# Antibody mutations against a YafO family toxin

The target is a type II toxin-antitoxin system YafO family toxin from Pseudomonadaceae.

Target sequence: MKAIVRINPRTYDSFFAPVAKQYPGLIDKLIRDFKRYVDSDRNYQPSYFGRDCPYVEPPLAYSSRLMHLHLNLSPSGFPHSKPRNDRTSDTALVYVRGELDDYQYSLLAVFHPDAHHLARDSKMMNYLARIAKDFREEY

Starting antibody Fv, with heavy (HC) and light (LC) chains each numbered sequentially: VH: EVQLVESGGGLVQPGGSLRLSCAASGFSLSDYRIHWVRQAPGKGLEWVAYIRARRSRTSYADSVKGRFTISADTSKNTAYLQMNSLRAEDTAVYYCARAMRRSPYVLEYWGQGTLVTVSS VL: DIQMTQSPSSLSASVGDRVTITCRASQSIFDFLAWYQQKPGKAPKLLIYSTDDLQSGVPSRFSGSRSGTDFTLTISSLQPEDFATYYCQQNYIPPFTFGQGTKVEIK

A model of the two together, with the target as the first chain:
């Protein structure tokens, strides 16, 4: 295993604690599954992992390499027959990869529900983007 | 063989200054973070600061922020801790340590320590 | 700052005993915890990192585990060279705080 995955300590209370209460055990499962996912060059794809792409707005989110991975938190996840790029939902894992140490990852948020609405909140997205930028300066 | 050797400790009056050195051998200082950890007599360990020489990144404990400055000279393979405005509570053995490459806050190799005594 | 609370502060044990030392974090640190051993007059030595990964050269009688924010160092059969003070350290967020230490003494 190559990746080191951190829940970001600056975002935990606002962006992980609520979903952890609603879905006990999810955060630990997400860390393990995300690690396997990136270690496999995304060939290992849990049924609840979907489309994985960069945020293109606001500009700081894009330049800070802020990413989102769609999640389906229903018991069955996404259908097997659905290609990953078509596996979209209104739940997303927000994350960033290190710059110098590209095996380092910071998980920044789970947007749930209403991930698309939350992504349009420029103040919140700039906040997460600044944290992603700080992570890439550390790593 | 990885080695870290601290030097520069001694007796200093409150308000004084000292500069500690951490001479590294067996590895390039540019490849690893160097941490300082101190231990007051009869007390536990207290993390002080780290430096990553590549792209110069530093972090300090609040108890020393503004008074201590960590630096590195990669040409001499040596890290430094400049300690200013010293107080009695800064009295401790000061260790430098090399972190693991992939776990940059886990302290893999330690020096022998150098004693700093701040007393009137 | 994340506080690390070790228990017990000291213990007395005999060679061959199973010894358990506990470290509690004041908030979640996930698996970002290391254990160090320190003998009098010597620098600390890394034993375990990432909760349960043994450092190279550390005997297999040392092990680590986690339950939530409670971390445990176990020495399965105490040896004469294991009488020392043990420290945990969280490696999650600066300042990278240590526990206050646990002294393991000969009974």
């Amino acid at each position: 295993m190559k990746a080191i995955v951190r829940i970001n300590p600056r975002t935990y209370d606002s962006f992980f604690a609520p979903v952890a209460k609603q879905y006990p055990g999810l955060i630990d499962k997400l860390i393990r599954d995300f690690k396997r996912y990136v270690d496999s060059d995304r060939n290992y794809q849990p049924s609840y992992f979907g489309r994985d792409c960069p945020y293109v707005e606001p500009p700081l989110a894009y330049s800070s390499r802020l990413m989102h991975l769609h999640l389906n938190l229903s018991p069955s996840g996404f259908p097997h027959s659905k290609p990953r790029n078509d596996r979209t939902s209104d739940t997303a894992l927000v994350y960033v990869r290190g710059e110098l140490d590209d095996y380092q990852y910071s998980l920044l948020a789970v947007f749930h529900p209403d991930a698309h609405h939350l992504a349009r909140d420029s103040k919140m997205m700039n906040y997460l983007a600044r944290i992603a930028k700080d992570f890439r300066e550390e790593y | 063989e990885v080695q870290l050797v601290e030097s520069g400790g001694g007796l200093v009056q409150p308000g004084g200054s000292l500069r500690l050195s951490c001479a590294a051998s067996g590895f390039s200082l540019s490849d690893y973070r160097i941490h300082w950890v101190r231990q007051a007599p009869g007390k536990g360990l207290e993390w002080v600061a780290y430096i990553r020489a590549r792209r110069s990144r530093t972090s300090y404990a609040d108890s020393v922020k503004g008074r201590f400055t960590i630096s590195a000279d990669t040409s001499k393979n040596t890290a430094y801790l400049q300690m200013n405005s010293l107080r009695a509570e800064d009295t401790a053995v000061y260790y430098c340590a090399r972190a693991m490459r992939r776990s940059p806050y886990v302290l893999e190799y330690w020096g022998q320590g150098t004693l700093v005594t701040v007393s009137s | 700052d994340i506080q690390m609370t070790q228990s017990p502060s000291s213990l007395s044990a005999s060679v061959g005993d199973r010894v358990t030392i506990t470290c509690r974090a004041s908030q979640s640190i996930f698996d970002f915890l290391a254990w160090y051993q320190q003998k009098p007059g010597k620098a600390p030595k890394l034993l375990i990192y990432s909760t349960d990964d043994l450092q190279s050269g550390v005997p297999s009688r040392f092990s680590g585990s986690r339950s939530g924010t409670d971390f445990t160092l176990t020495i399965s059969s105490l040896q004469p060279e294991d009488f020392a003070t043990y420290y945990c350290q969280q490696n999650y967020i600066p300042p990278f705080t240590f526990g206050q230490g646990t002294k393991v003494e000969i009974k």

Nothing here was measured: all structures and effects on binding are a model's predictions.

## CDR-L1 and the target's nonpolar patch

What happens with tryptophan in place of LC Phe30, which rests against target Ile7, Tyr12 and Ile31? The mutation is predicted to improve binding, and this design becomes the template for the next step. Tryptophan keeps those contacts and also reaches target Ile27, so its larger ring probably covers the nonpolar patch more fully.

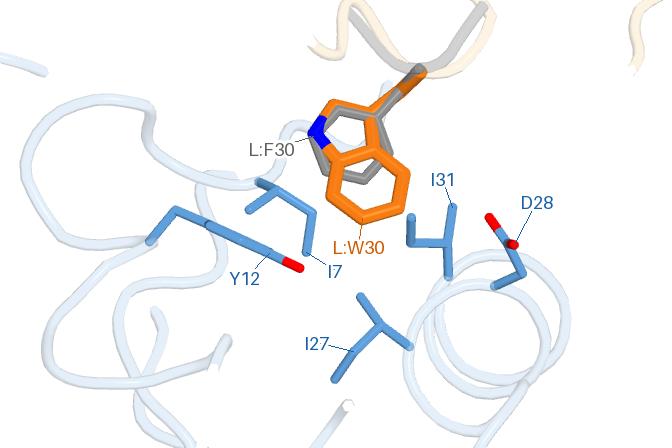
Tryptophan in place of LC Phe30 near target Ile7, Tyr12, Ile27 and Ile31, with the old side chain gray, the new one orange and the target blue. In every panel, a dashed line is a polar contact in that particular model; only those that persist from model to model count as bonds in the text.

## The target's acidic residues and the Ile7 backbone

Can phenylalanine replace both HC Tyr50 and LC Tyr92, with lysine in place of HC Arg57? Tyr50 hydrogen-bonds to target Glu138, Arg57 forms a salt bridge with it, and Tyr92 hydrogen-bonds to the target's Ile7 backbone and touches its Pro9. The design ranks far worse, and the model cannot place it reliably. Losing the tyrosine hydroxyls may matter, but this step cannot separate the mutations.

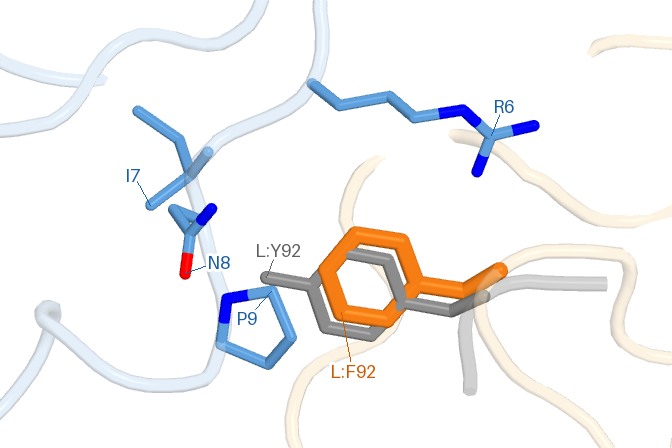
Phenylalanine in place of LC Tyr92, beside target Arg6 through Pro9.

What about lysine in place of HC Arg33? This CDR-H1 arginine pairs with target Asp101 and Glu138 and hydrogen-bonds to the Glu138 backbone. Lysine comes out behind in the prediction. It retains only the Glu138 salt bridge, suggesting that arginine's branched tip provides bonds that charge alone cannot.

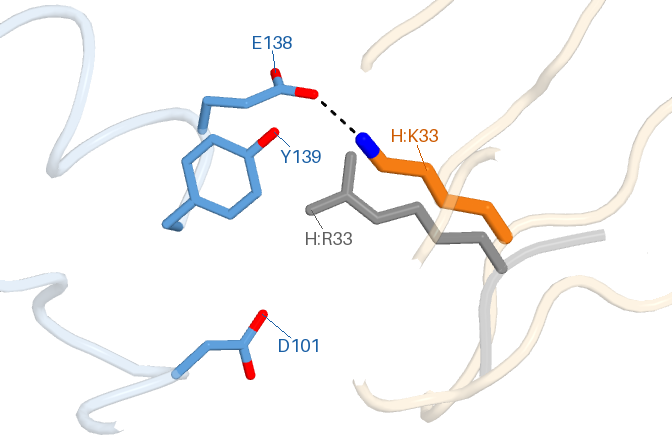
Lysine in place of HC Arg33, with target Asp101, Glu138 and Tyr139.

How does the template fare with leucine in place of HC Arg54, serine in place of HC Arg55 and aspartate in place of LC Asn91? Both CDR-H2 arginines touch target Leu100, Arg55 also pairs with target Glu99, and Asn91 grazes target Arg6. By the model, this design is more likely to bind, and all three mutations are carried forward. Leu54 and Asp91 only brush the target, and Ser55 makes no lasting contact. These contacts do not explain the gain, and no single mutation can be credited.

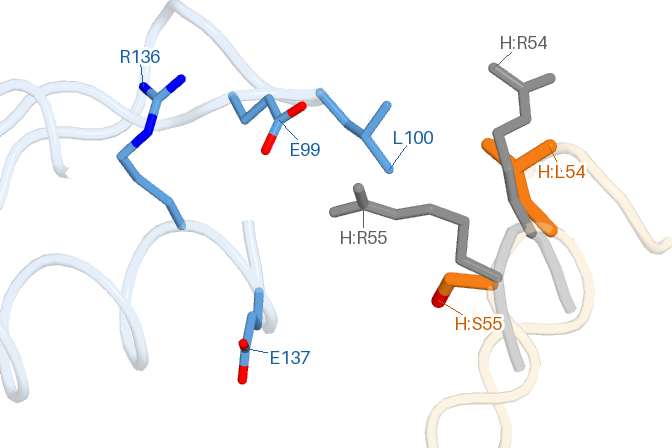
Leucine and serine in place of HC Arg54 and Arg55, near target Glu99, Leu100, Arg136 and Glu137.

What does phenylalanine in place of LC Tyr92 do alone, at the CDR-L3 position that meets the target's Ile7 backbone and Pro9? It is predicted to impair binding greatly. The ring still touches Pro9, and its own backbone now bonds to target Arg6, but the Ile7 hydrogen bond is gone. The hydroxyl, the only chemical difference, appears to be important.

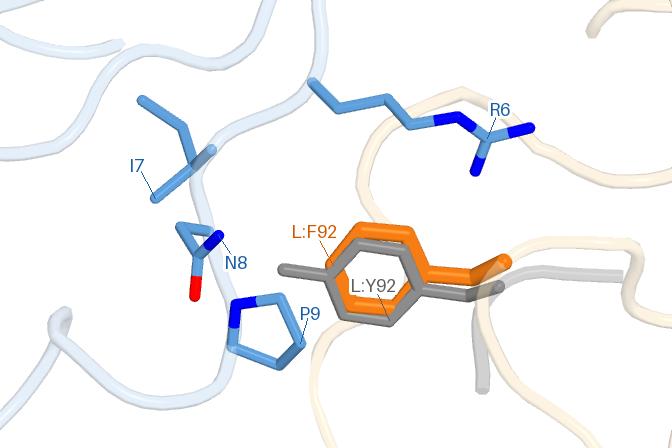
Phenylalanine in place of LC Tyr92, with target Arg6, Ile7, Asn8 and Pro9.

And threonine in place of HC Arg33, which holds target Glu138 by both side chain and backbone? The design falls far behind in the prediction. Threonine has no steady partner on the target, and nearby contacts rearrange. Short and uncharged, it seems to surrender even the salt bridge that lysine preserves.

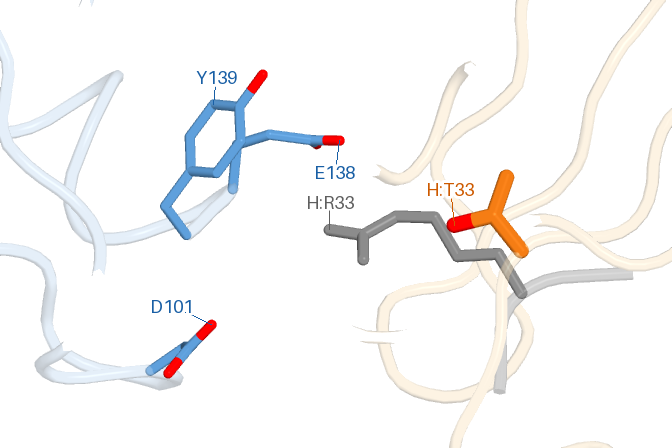
Threonine in place of HC Arg33, with target Asp101, Glu138 and Tyr139.

## The light-chain rings and CDR-H3

Can isoleucine stand in for LC Phe32, which lies against Ile4 and Arg6 on a target strand? The model finds this design much less likely to bind. Isoleucine touches Arg6 but misses Ile4, so spanning both probably takes a broad ring as well as a nonpolar surface.

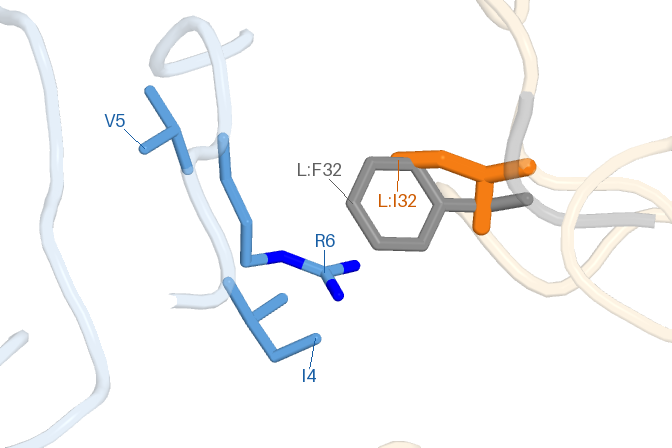
Isoleucine in place of LC Phe32, beside target Ile4, Val5 and Arg6.

What follows from tyrosine in place of HC Arg52, isoleucine in place of HC Met100 and phenylalanine in place of LC Trp30? Arg52 engages target Leu100, Asp101 and the Glu138 backbone, Met100 has no stable target contact, and Trp30 covers the nonpolar patch. The combination ranks far worse and yields no dependable arrangement of the complex. Losing Arg52's charge or Trp30's reach could each contribute.

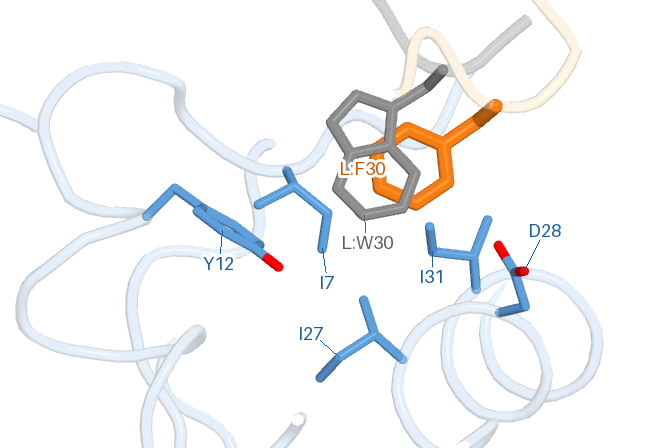
Phenylalanine in place of LC Trp30, near target Ile7, Tyr12, Ile27 and Ile31.

What if the only mutation is phenylalanine in place of LC Trp30, which touches target Ile7, Tyr12, Ile27 and Ile31? Predicted binding is severely impaired. The Ile27 contact disappears, and new heavy-chain salt bridges to target Asp101 do not compensate. This mirrors the first step and again points to the larger ring's reach.

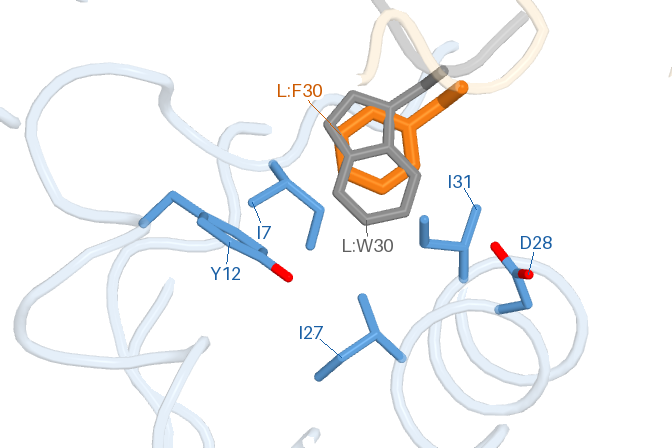
Phenylalanine in place of LC Trp30, with target Ile7, Tyr12, Ile27, Asp28 and Ile31.

How does threonine do in place of LC Tyr92, the partner of the target's Ile7 backbone and Pro9? It ranks far worse, leaving the model unsure how the antibody sits. Threonine has a hydroxyl but is probably too short to deliver it. Read alongside the phenylalanine step, this suggests that both ring and hydroxyl are needed.

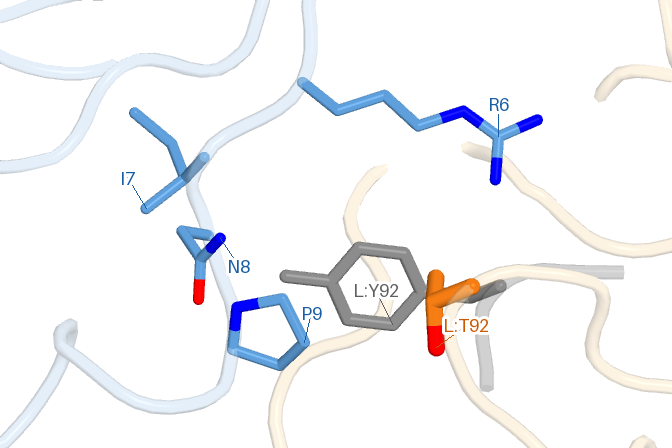
Threonine in place of LC Tyr92, beside target Arg6 through Pro9.

What comes of glycine in place of HC Tyr50, lysine in place of HC Arg102 and proline in place of HC Tyr105? Both tyrosines hydrogen-bond to target Glu138, and Tyr105 also engages target Tyr139. Arg102 bonds to the target's Lys2 backbone and touches its Tyr103. The design is less likely to bind, by the model. The antibody docks differently, with the new residues only skimming the target. Removing both tyrosines may loosen its hold on Glu138, though the effects cannot be separated.

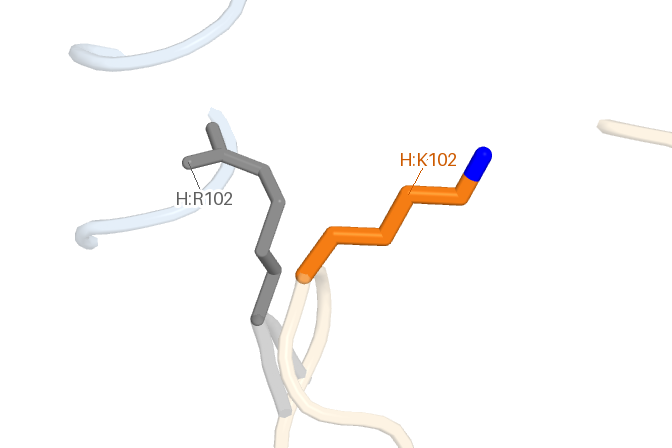
Lysine in place of HC Arg102, with the old binder laid onto the new pose and no target residue close enough to draw.

Does aspartate suit the place of LC Phe32, next to target Ile4 and the positively charged Arg6? It comes out far behind in the prediction. A salt bridge to Arg6 forms, but the Ile4 contact is lost, and LC Trp30 no longer reaches target Ile27. As with isoleucine, the missing ring is the likely cost.

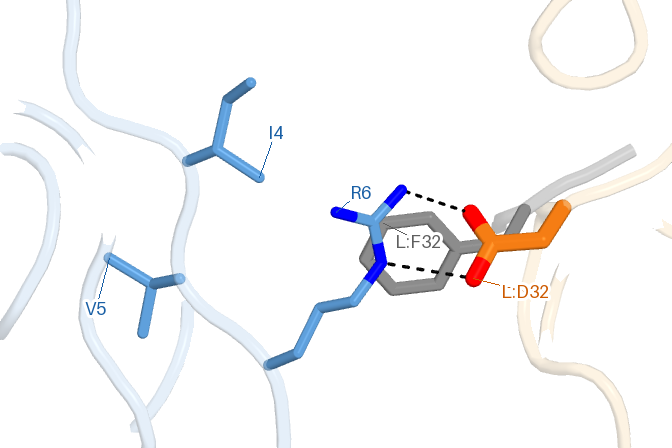
Aspartate in place of LC Phe32, beside target Ile4, Val5 and Arg6.

What about histidine in place of HC Arg102, the CDR-H3 residue against the target's Lys2 backbone and Tyr103? This mutation is predicted to improve binding and joins the template. Histidine gives up Lys2, keeps Tyr103 and hydrogen-bonds to target Asp101, while its backbone bonds to target Gln104. Its compact polar ring may fit this loop more closely. Elsewhere, framework LC Arg66 gains a salt bridge to target Asp28, and HC Arg52 loses its bridge to Asp101.

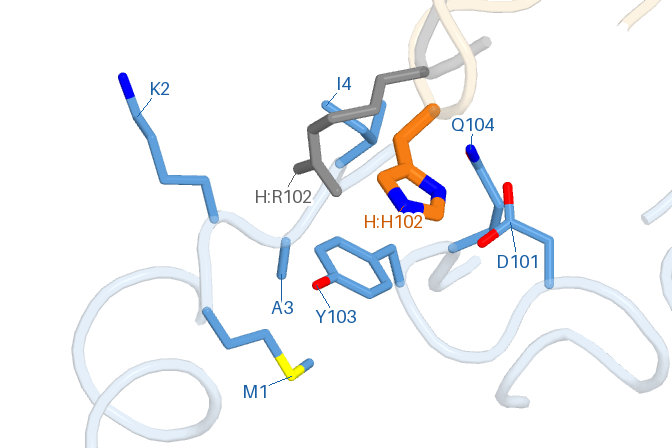
Histidine in place of HC Arg102, near target Lys2, Asp101, Tyr103 and Gln104.

What does leucine do in place of HC Arg101, which only grazes target Asp101? The design ranks about the same, and the template keeps arginine. Leucine makes similarly faint contact, suggesting that this side chain contributes little.

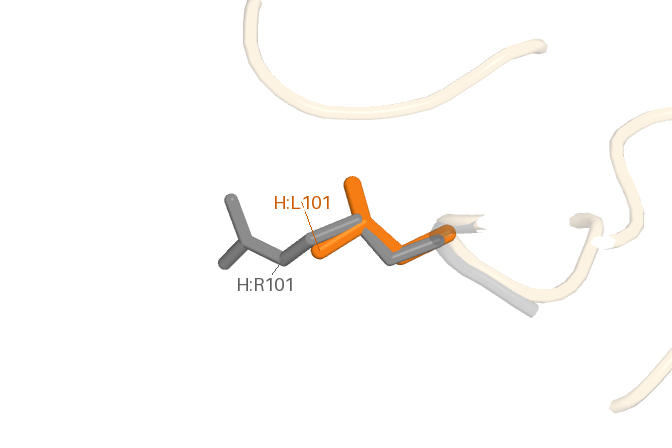
Leucine in place of HC Arg101, with no target residue close enough to draw.

## The whole interface

Which design ranks best overall? It is the template with HC Leu54, Ser55 and His102 and LC Trp30 and Asp91. It ranks far better than the starting antibody, and its interface is predicted with confidence.

Final sequence: VH: EVQLVESGGGLVQPGGSLRLSCAASGFSLSDYRIHWVRQAPGKGLEWVAYIRALSSRTSYADSVKGRFTISADTSKNTAYLQMNSLRAEDTAVYYCARAMRHSPYVLEYWGQGTLVTVSS VL: DIQMTQSPSSLSASVGDRVTITCRASQSIWDFLAWYQQKPGKAPKLLIYSTDDLQSGVPSRFSGSRSGTDFTLTISSLQPEDFATYYCQQDYIPPFTFGQGTKVEIK

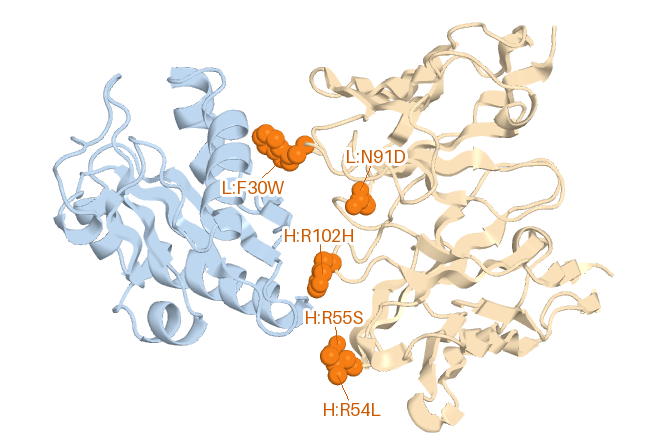
The final complex, with the target pale blue, the binder pale orange and side chains that differ from the start as orange spheres.

What does this target want from a binder? On the light chain, the predictions favor aromatic rings: tryptophan at LC 30 for the patch around target Ile27, phenylalanine at LC 32 across target Ile4 and Arg6, and tyrosine at LC 92 to bond with the target's Ile7 backbone.

On the heavy chain, they favor arginine at HC 33 for target Glu138 and histidine at HC 102 beside target Asp101 and Tyr103. HC Tyr50, Arg52, Arg57 and Tyr105 also bond to Glu138 and look worth keeping, although they were mutated only in combinations.

The predictions argue against shrinking the light-chain rings, removing the LC Tyr92 hydroxyl, shortening HC Arg33, or trading the packing of LC Phe32 for a salt bridge.